Engineer: The target is a four helix bundle protein from a Flavobacteriales bacterium: MATRSFEDALAWQRAMDLNVAIDKALAESKNWGFKDQLFRTALSICNNLAEGYEMPTTPHQLKYLWIAKGSCNEVCSMLILARRRGYFPDEVIDHMMGLQDEIGRLIRTYINHKSKGWGNIPGAMVFLGLWFNLTTPWFLR

The starting binder is this nanobody: DVQLQASGGGSVQAGGSLRLSCVASQNISDFFLLGWYRQVPGSQRERVALIIFGQIRYAGSVEGRFTISRDNAKNSIYLQMNNLKPEDSAVYYCRARRDDDYWGQGTQVTVSS

Predicted structure:
Amino acid sequence: MATRSFEDALAWQRAMDLNVAIDKALAESKNWGFKDQLFRTALSICNNLAEGYEMPTTPHQLKYLWIAKGSCNEVCSMLILARRRGYFPDEVIDHMMGLQDEIGRLIRTYINHKSKGWGNIPGAMVFLGLWFNLTTPWFLR
Amino acid sequence: DVQLQASGGGSVQAGGSLRLSCVASQNISDFFLLGWYRQVPGSQRERVALIIFGQIRYAGSVEGRFTISRDNAKNSIYLQMNNLKPEDSAVYYCRARRDDDYWGQGTQVTVSS
């Protein structure tokens, strides 16, 4: 019954799936330090998506979306290393790579939708743009 | 230690169907990778169908024709193979992974034209 709005976001659901997959693969004790780092980086995706999704302002929402995207890119880099070092079977790496790729695409879609008219604006100008978006209905622009 | 017993192979004509079964000696509900692989002599073992982290994946060559399933109550994994083609002829192996990989001994599938 009680579903938080971020729980409805597909990117968050896929990030949860990635975390569960990593956790199950961590049952092997080898390379504990790498696996712990991978888990924490993937967990950062979930947490930043949830936190940013509920933020009241677009600049704050975008901040957390970009942090989540960065963590997603870091997961990708770590999975490439894991494949080269043989830490997981190829089937496991392929699954996790598919998940992080889907998550990354979804986060970019969220960013593009929320950043209409924002572009790559410096931080101070982003705050000005935020006030404009909050006070001007989107249909009047 | 988990042992996997594969069965259900045999000879059929092209267009026919077979159902492979793989029975595990232990409960399989906590395995994150279950699947079927096949091997033609002289070639590497190739993926056919997987249940991985609860999601089903098929090789492109069998998608739409093969269906993988599991029955946790019977500790079993199945492969329903429909519209079989001569190129599907191989030894089929089941696999299960939790902490280690476990493989079945294989079951021969032969599809004649």

Where do they meet?

Analyst: The target offers helical A21, K24, A25, E91, V92, D94, H95 and M96, plus loop residues E28, Y87, F88 and P89. Numbering is sequential along each chain, with no antibody scheme. All structures and outcomes here are predicted, not measured.

Engineer: What does D99→S do in the binder's CDR3?

Analyst: Predicted affinity is essentially unchanged, so the starting design remains the incumbent. Aspartate and serine both only graze target E28.

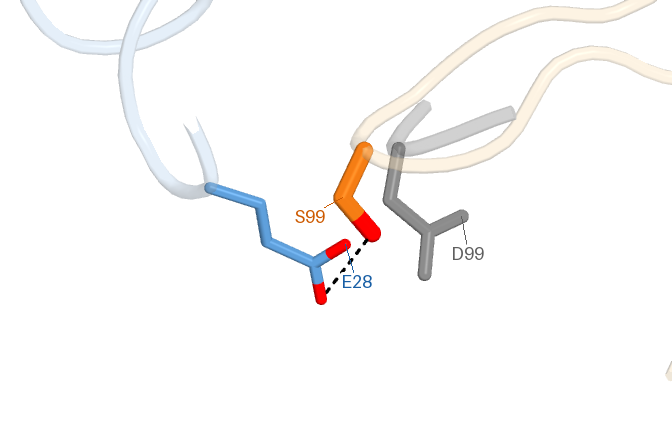
D99→S beside target E28, with the old side chain gray, the new one orange and target residues blue. Here and below, any dashes link polar atoms that lie close in one sampled model; the description keeps to bonds found in a majority of the models.

Engineer: And Q55→E in CDR2?

Analyst: The calculation disfavors it. Glutamine rests against target H95, while the glutamate variant has no reliable pose. Their shapes are similar, so the added charge may be responsible.

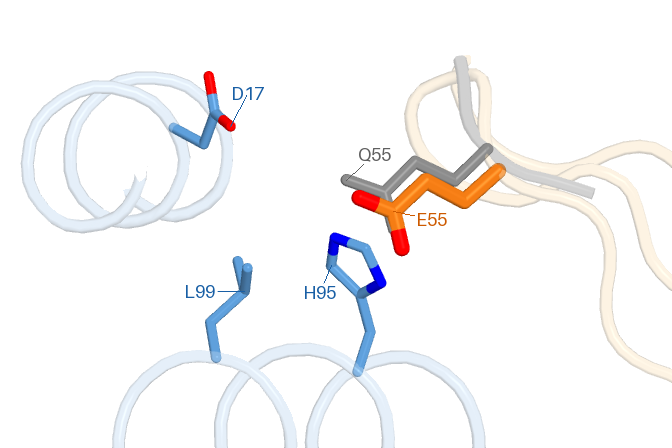
Q55→E with target D17, H95 and L99.

Engineer: What about D99→E?

Analyst: Predicted affinity is lower, and the binder's placement becomes uncertain. Aspartate just brushes target E28; a longer acid might bring the negative charges closer.

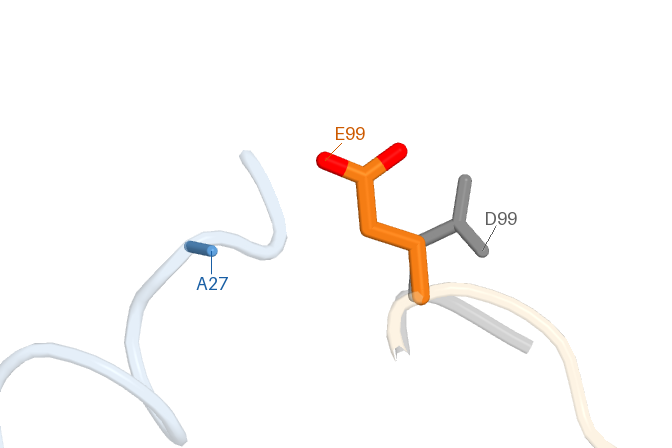
D99→E with target A27.

Engineer: How does F53→M in CDR2 fare?

Analyst: It is disfavored. The ring lies against target A21, K24, V92 and H95, and methionine yields no dependable pose. A flexible chain probably cannot replace that broad, flat surface.

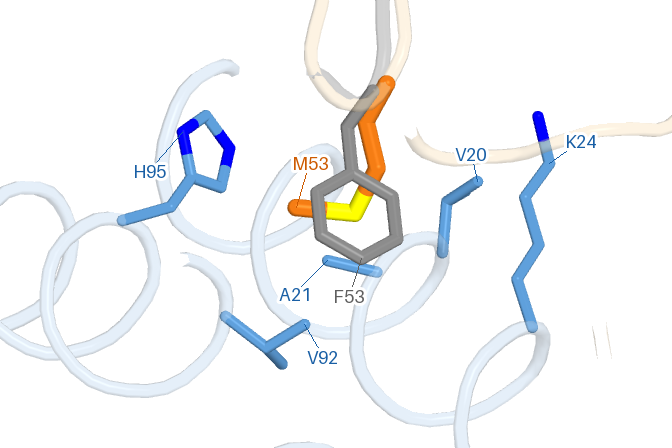
F53→M, overlaid on the earlier design's pose, with target A21, K24, V92 and H95.

Engineer: And R57→K, also in CDR2?

Analyst: The calculation favors it, making this variant the incumbent. Arginine hardly reaches target H95, whereas lysine keeps the positive charge and hydrogen-bonds to it, which may explain the gain.

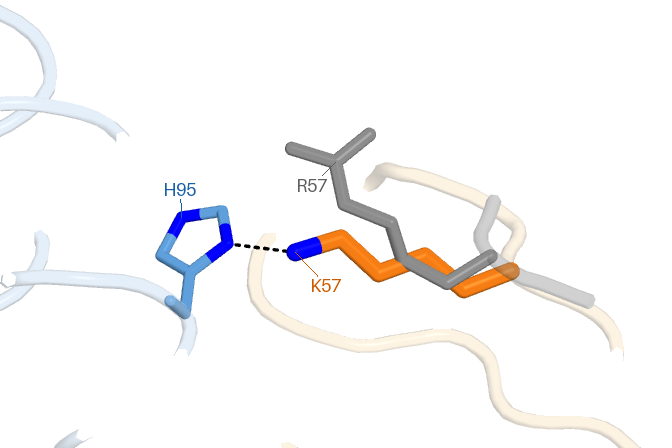
R57→K with target H95.

Engineer: What happens with F53→L?

Analyst: Predicted affinity is much lower, with no trustworthy pose. Leucine is hydrophobic too, so greasiness alone seems insufficient where phenylalanine spans the target helices bearing A21 and H95.

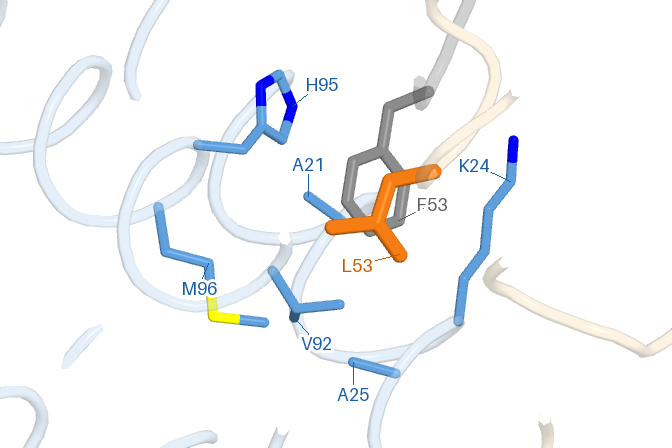
F53→L with target A21, K24, V92 and H95.

Engineer: And R95→Y in CDR3?

Analyst: It is strongly disfavored. Binder R95 forms a salt bridge with target E91, which neutral tyrosine cannot reproduce, and the variant cannot be placed reliably.

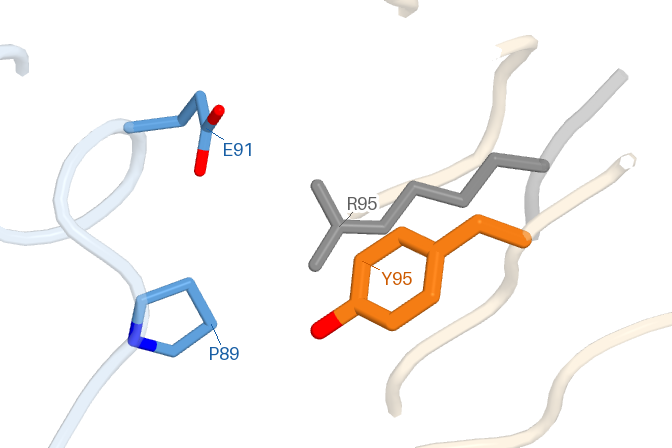
R95→Y with target P89 and E91.

Engineer: What about R97→Y in the same loop?

Analyst: Predicted affinity is higher, and the mutation joins K57 in the incumbent. Both side chains contact target P89, but an aromatic face plausibly suits the proline ring better. Binder L33 now meets P89 too, although K57 loses its hydrogen bond to target H95.

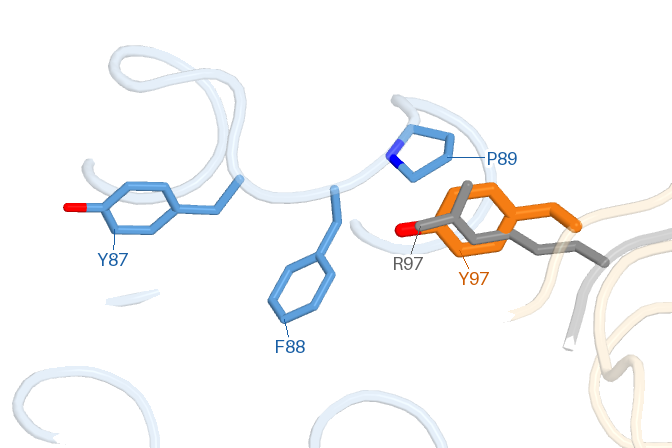
R97→Y with target Y87, F88 and P89.

Engineer: How does F32→I in CDR1 compare?

Analyst: The calculation disfavors it. Isoleucine retains phenylalanine's contacts with target K24 and A25. Binder Y97 gains target V92, but binder L33 loses target P89, so the cost may lie in shifted packing nearby.

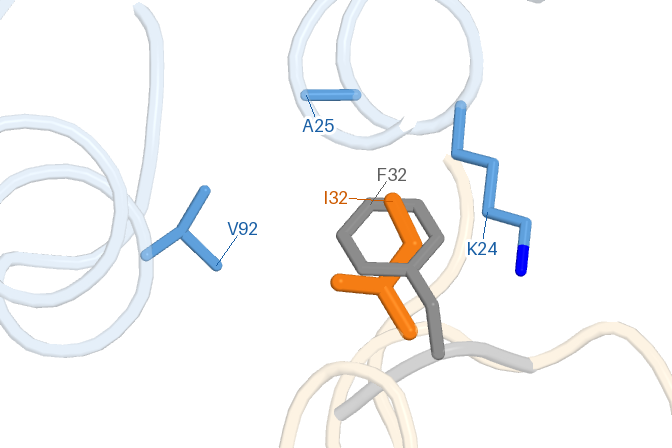
F32→I with target K24, A25 and V92.

Engineer: And F53→Q?

Analyst: Predicted affinity is lower. Glutamine hydrogen-bonds to the target's D17 backbone and H95, and still lies against A21 and H95, but gives up K24 and V92. Elsewhere, binder F32, Y97 and D99 gain contacts, while R47 and I52 stop packing against target E91. The new bonds apparently do not repay the loss of the ring.

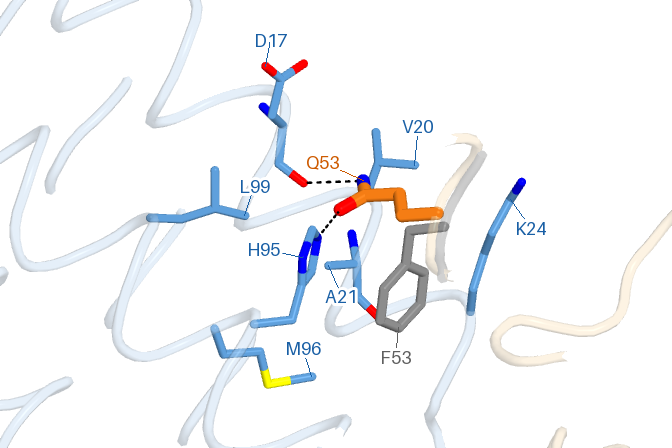
F53→Q with target D17, A21, K24 and H95.

Engineer: What does K57→H do?

Analyst: It is disfavored. Lysine by now only skims target H95, as does histidine, and binder L33 gains target V92. These contacts do not explain the decline.

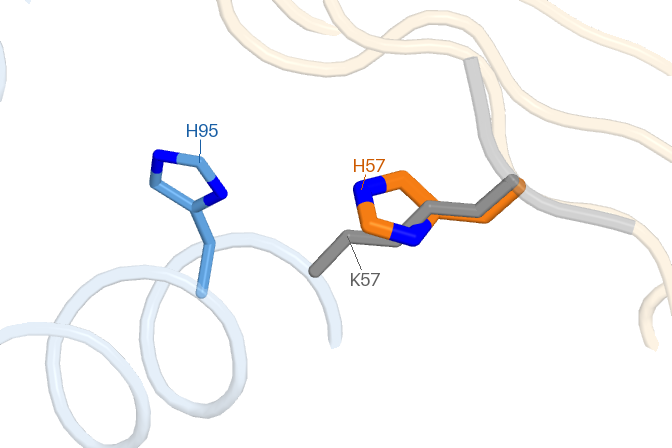
K57→H with target H95.

Engineer: And L33→N in CDR1?

Analyst: Predicted affinity is far lower. Leucine sits against target P89 and E91, while asparagine leaves the pose unresolved. A polar amide probably makes a poor substitute for that hydrocarbon packing.

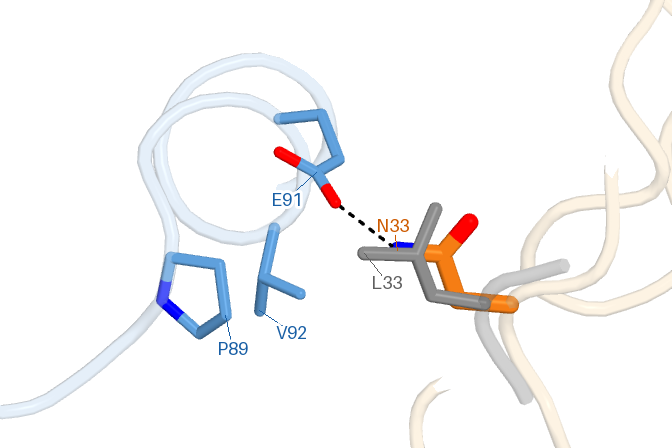
L33→N with target P89, E91 and V92.

Engineer: What about R95→E?

Analyst: The calculation heavily disfavors it and finds no convincing pose. An acid replaces the salt-bridge partner of target E91, presumably turning attraction into repulsion. Together with the tyrosine result, this suggests the positive charge matters.

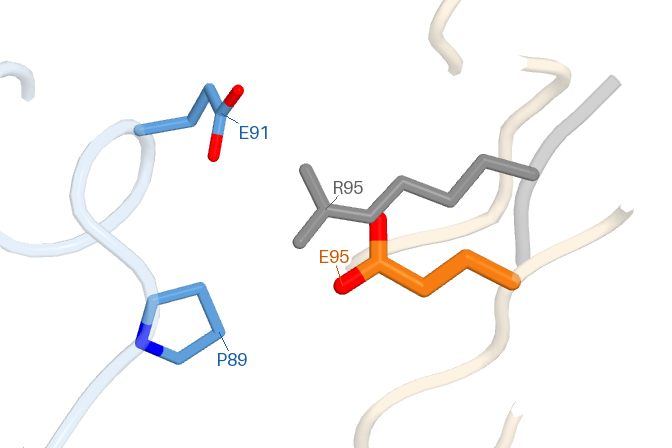
R95→E with target P89 and E91.

Engineer: How does D99→S fare on the present incumbent?

Analyst: It is favored and carried forward. In this background, aspartate sits against target E28, putting like charges close together. Serine keeps the contact, removes the charge and hydrogen-bonds to E28, which also gains a salt bridge from binder R98. The same mutation made no real difference when this position scarcely reached E28, so its value seems to depend on how the intervening mutations seat the loop.

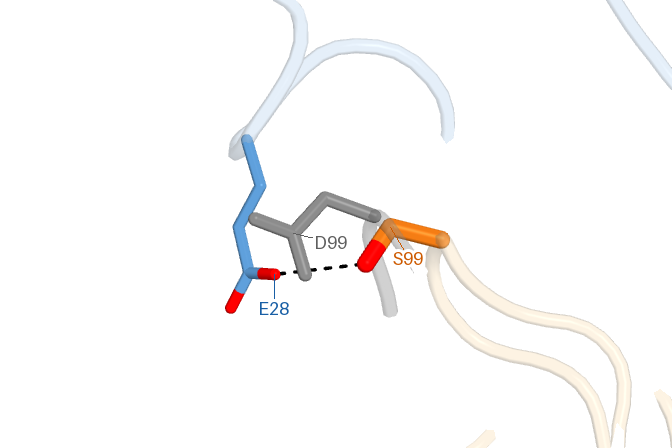
D99→S with target E28.

Engineer: What if Y97→R restores the original residue there?

Analyst: Predicted affinity drops sharply. Tyrosine covers target P89 and V92, while arginine keeps only P89. Binder I52 picks up V92, but binder F32 loses target K24 and A25, and binder L33 loses P89. The ring appears to help seat CDR1 as well.

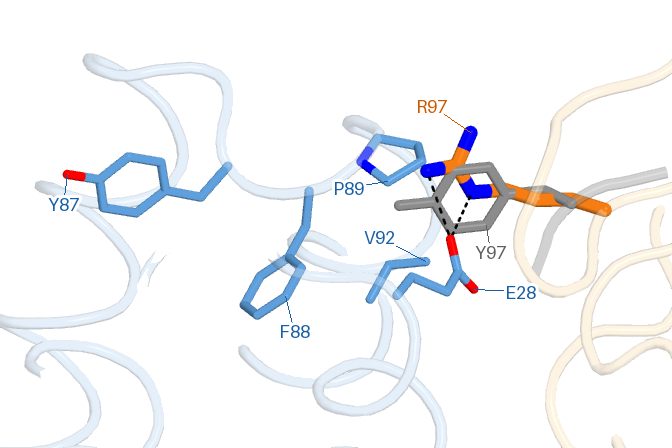
Y97→R with target E28, Y87, F88, P89 and V92.

Engineer: And S99→Q?

Analyst: The calculation has no clear preference, so serine stays. Glutamine touches target E28 without the hydrogen bond. That suggests removing the negative charge matters more than making that bond.

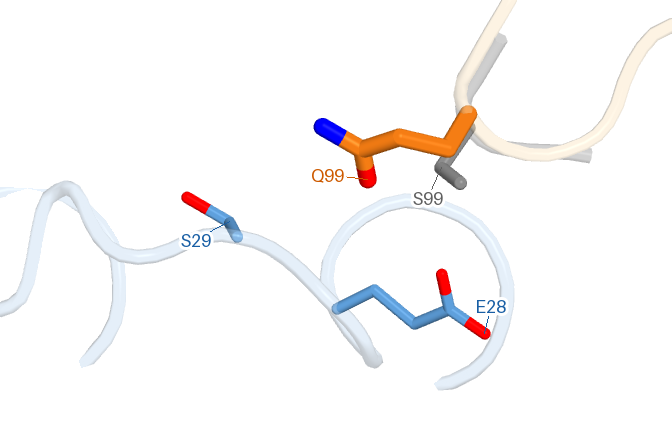
S99→Q with target E28 and S29.

Engineer: What does L33→R give?

Analyst: Much lower predicted affinity, and no credible pose to replace leucine's fit against target P89 and E91. Arginine could in principle pair with E91, but this result and the asparagine one suggest the space needs a nonpolar side chain.

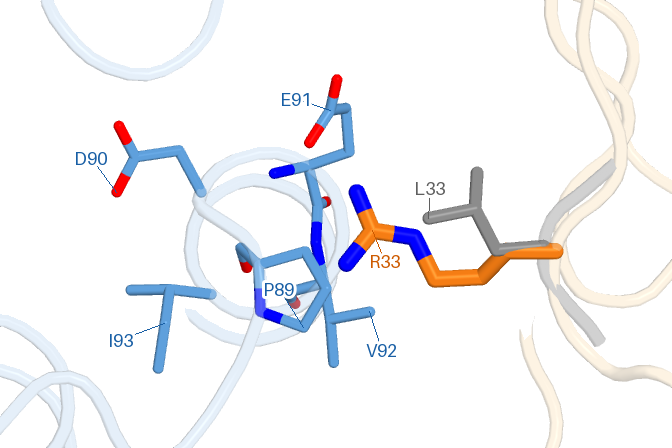
L33→R, overlaid on the earlier design's pose, with target P89, D90, E91 and V92.

Engineer: Which design comes out best overall?

Analyst: R57→K + R97→Y + D99→S, with a confidently modelled interface and predicted affinity far above the start: DVQLQASGGGSVQAGGSLRLSCVASQNISDFFLLGWYRQVPGSQRERVALIIFGQIKYAGSVEGRFTISRDNAKNSIYLQMNNLKPEDSAVYYCRAYRSDDYWGQGTQVTVSS

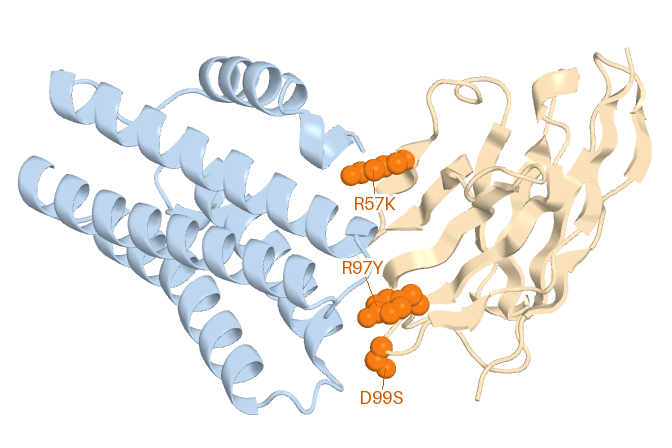
The whole final complex, with the target pale blue, the binder pale orange and side chains that differ from the start as orange spheres.

Engineer: What does this target want from a binder?

Analyst: The predictions favor aromatic and nonpolar packing alongside complementary charges. Binder F53 covers target A21, K24, V92 and H95, and binder F32 covers K24, A25 and V92. Around target P89, the preference is for an aromatic Y97 and a nonpolar L33.

Target E91 favors a positive partner at binder R95 and also takes a hydrogen bond from framework Y37, while framework R47 pairs with target D94; no variant tests those framework residues. Near target E28, a neutral polar side chain at binder 99 is preferred, with R98 supplying the salt bridge. Binder Q55 is favored against target H95, and so is K57, though its contacts leave the reason unclear.

The calculation disfavors giving up the rings at binder 32, 53 or 97, making 33 polar or charged, removing the positive charge at 95, and having acids at 55 or 99.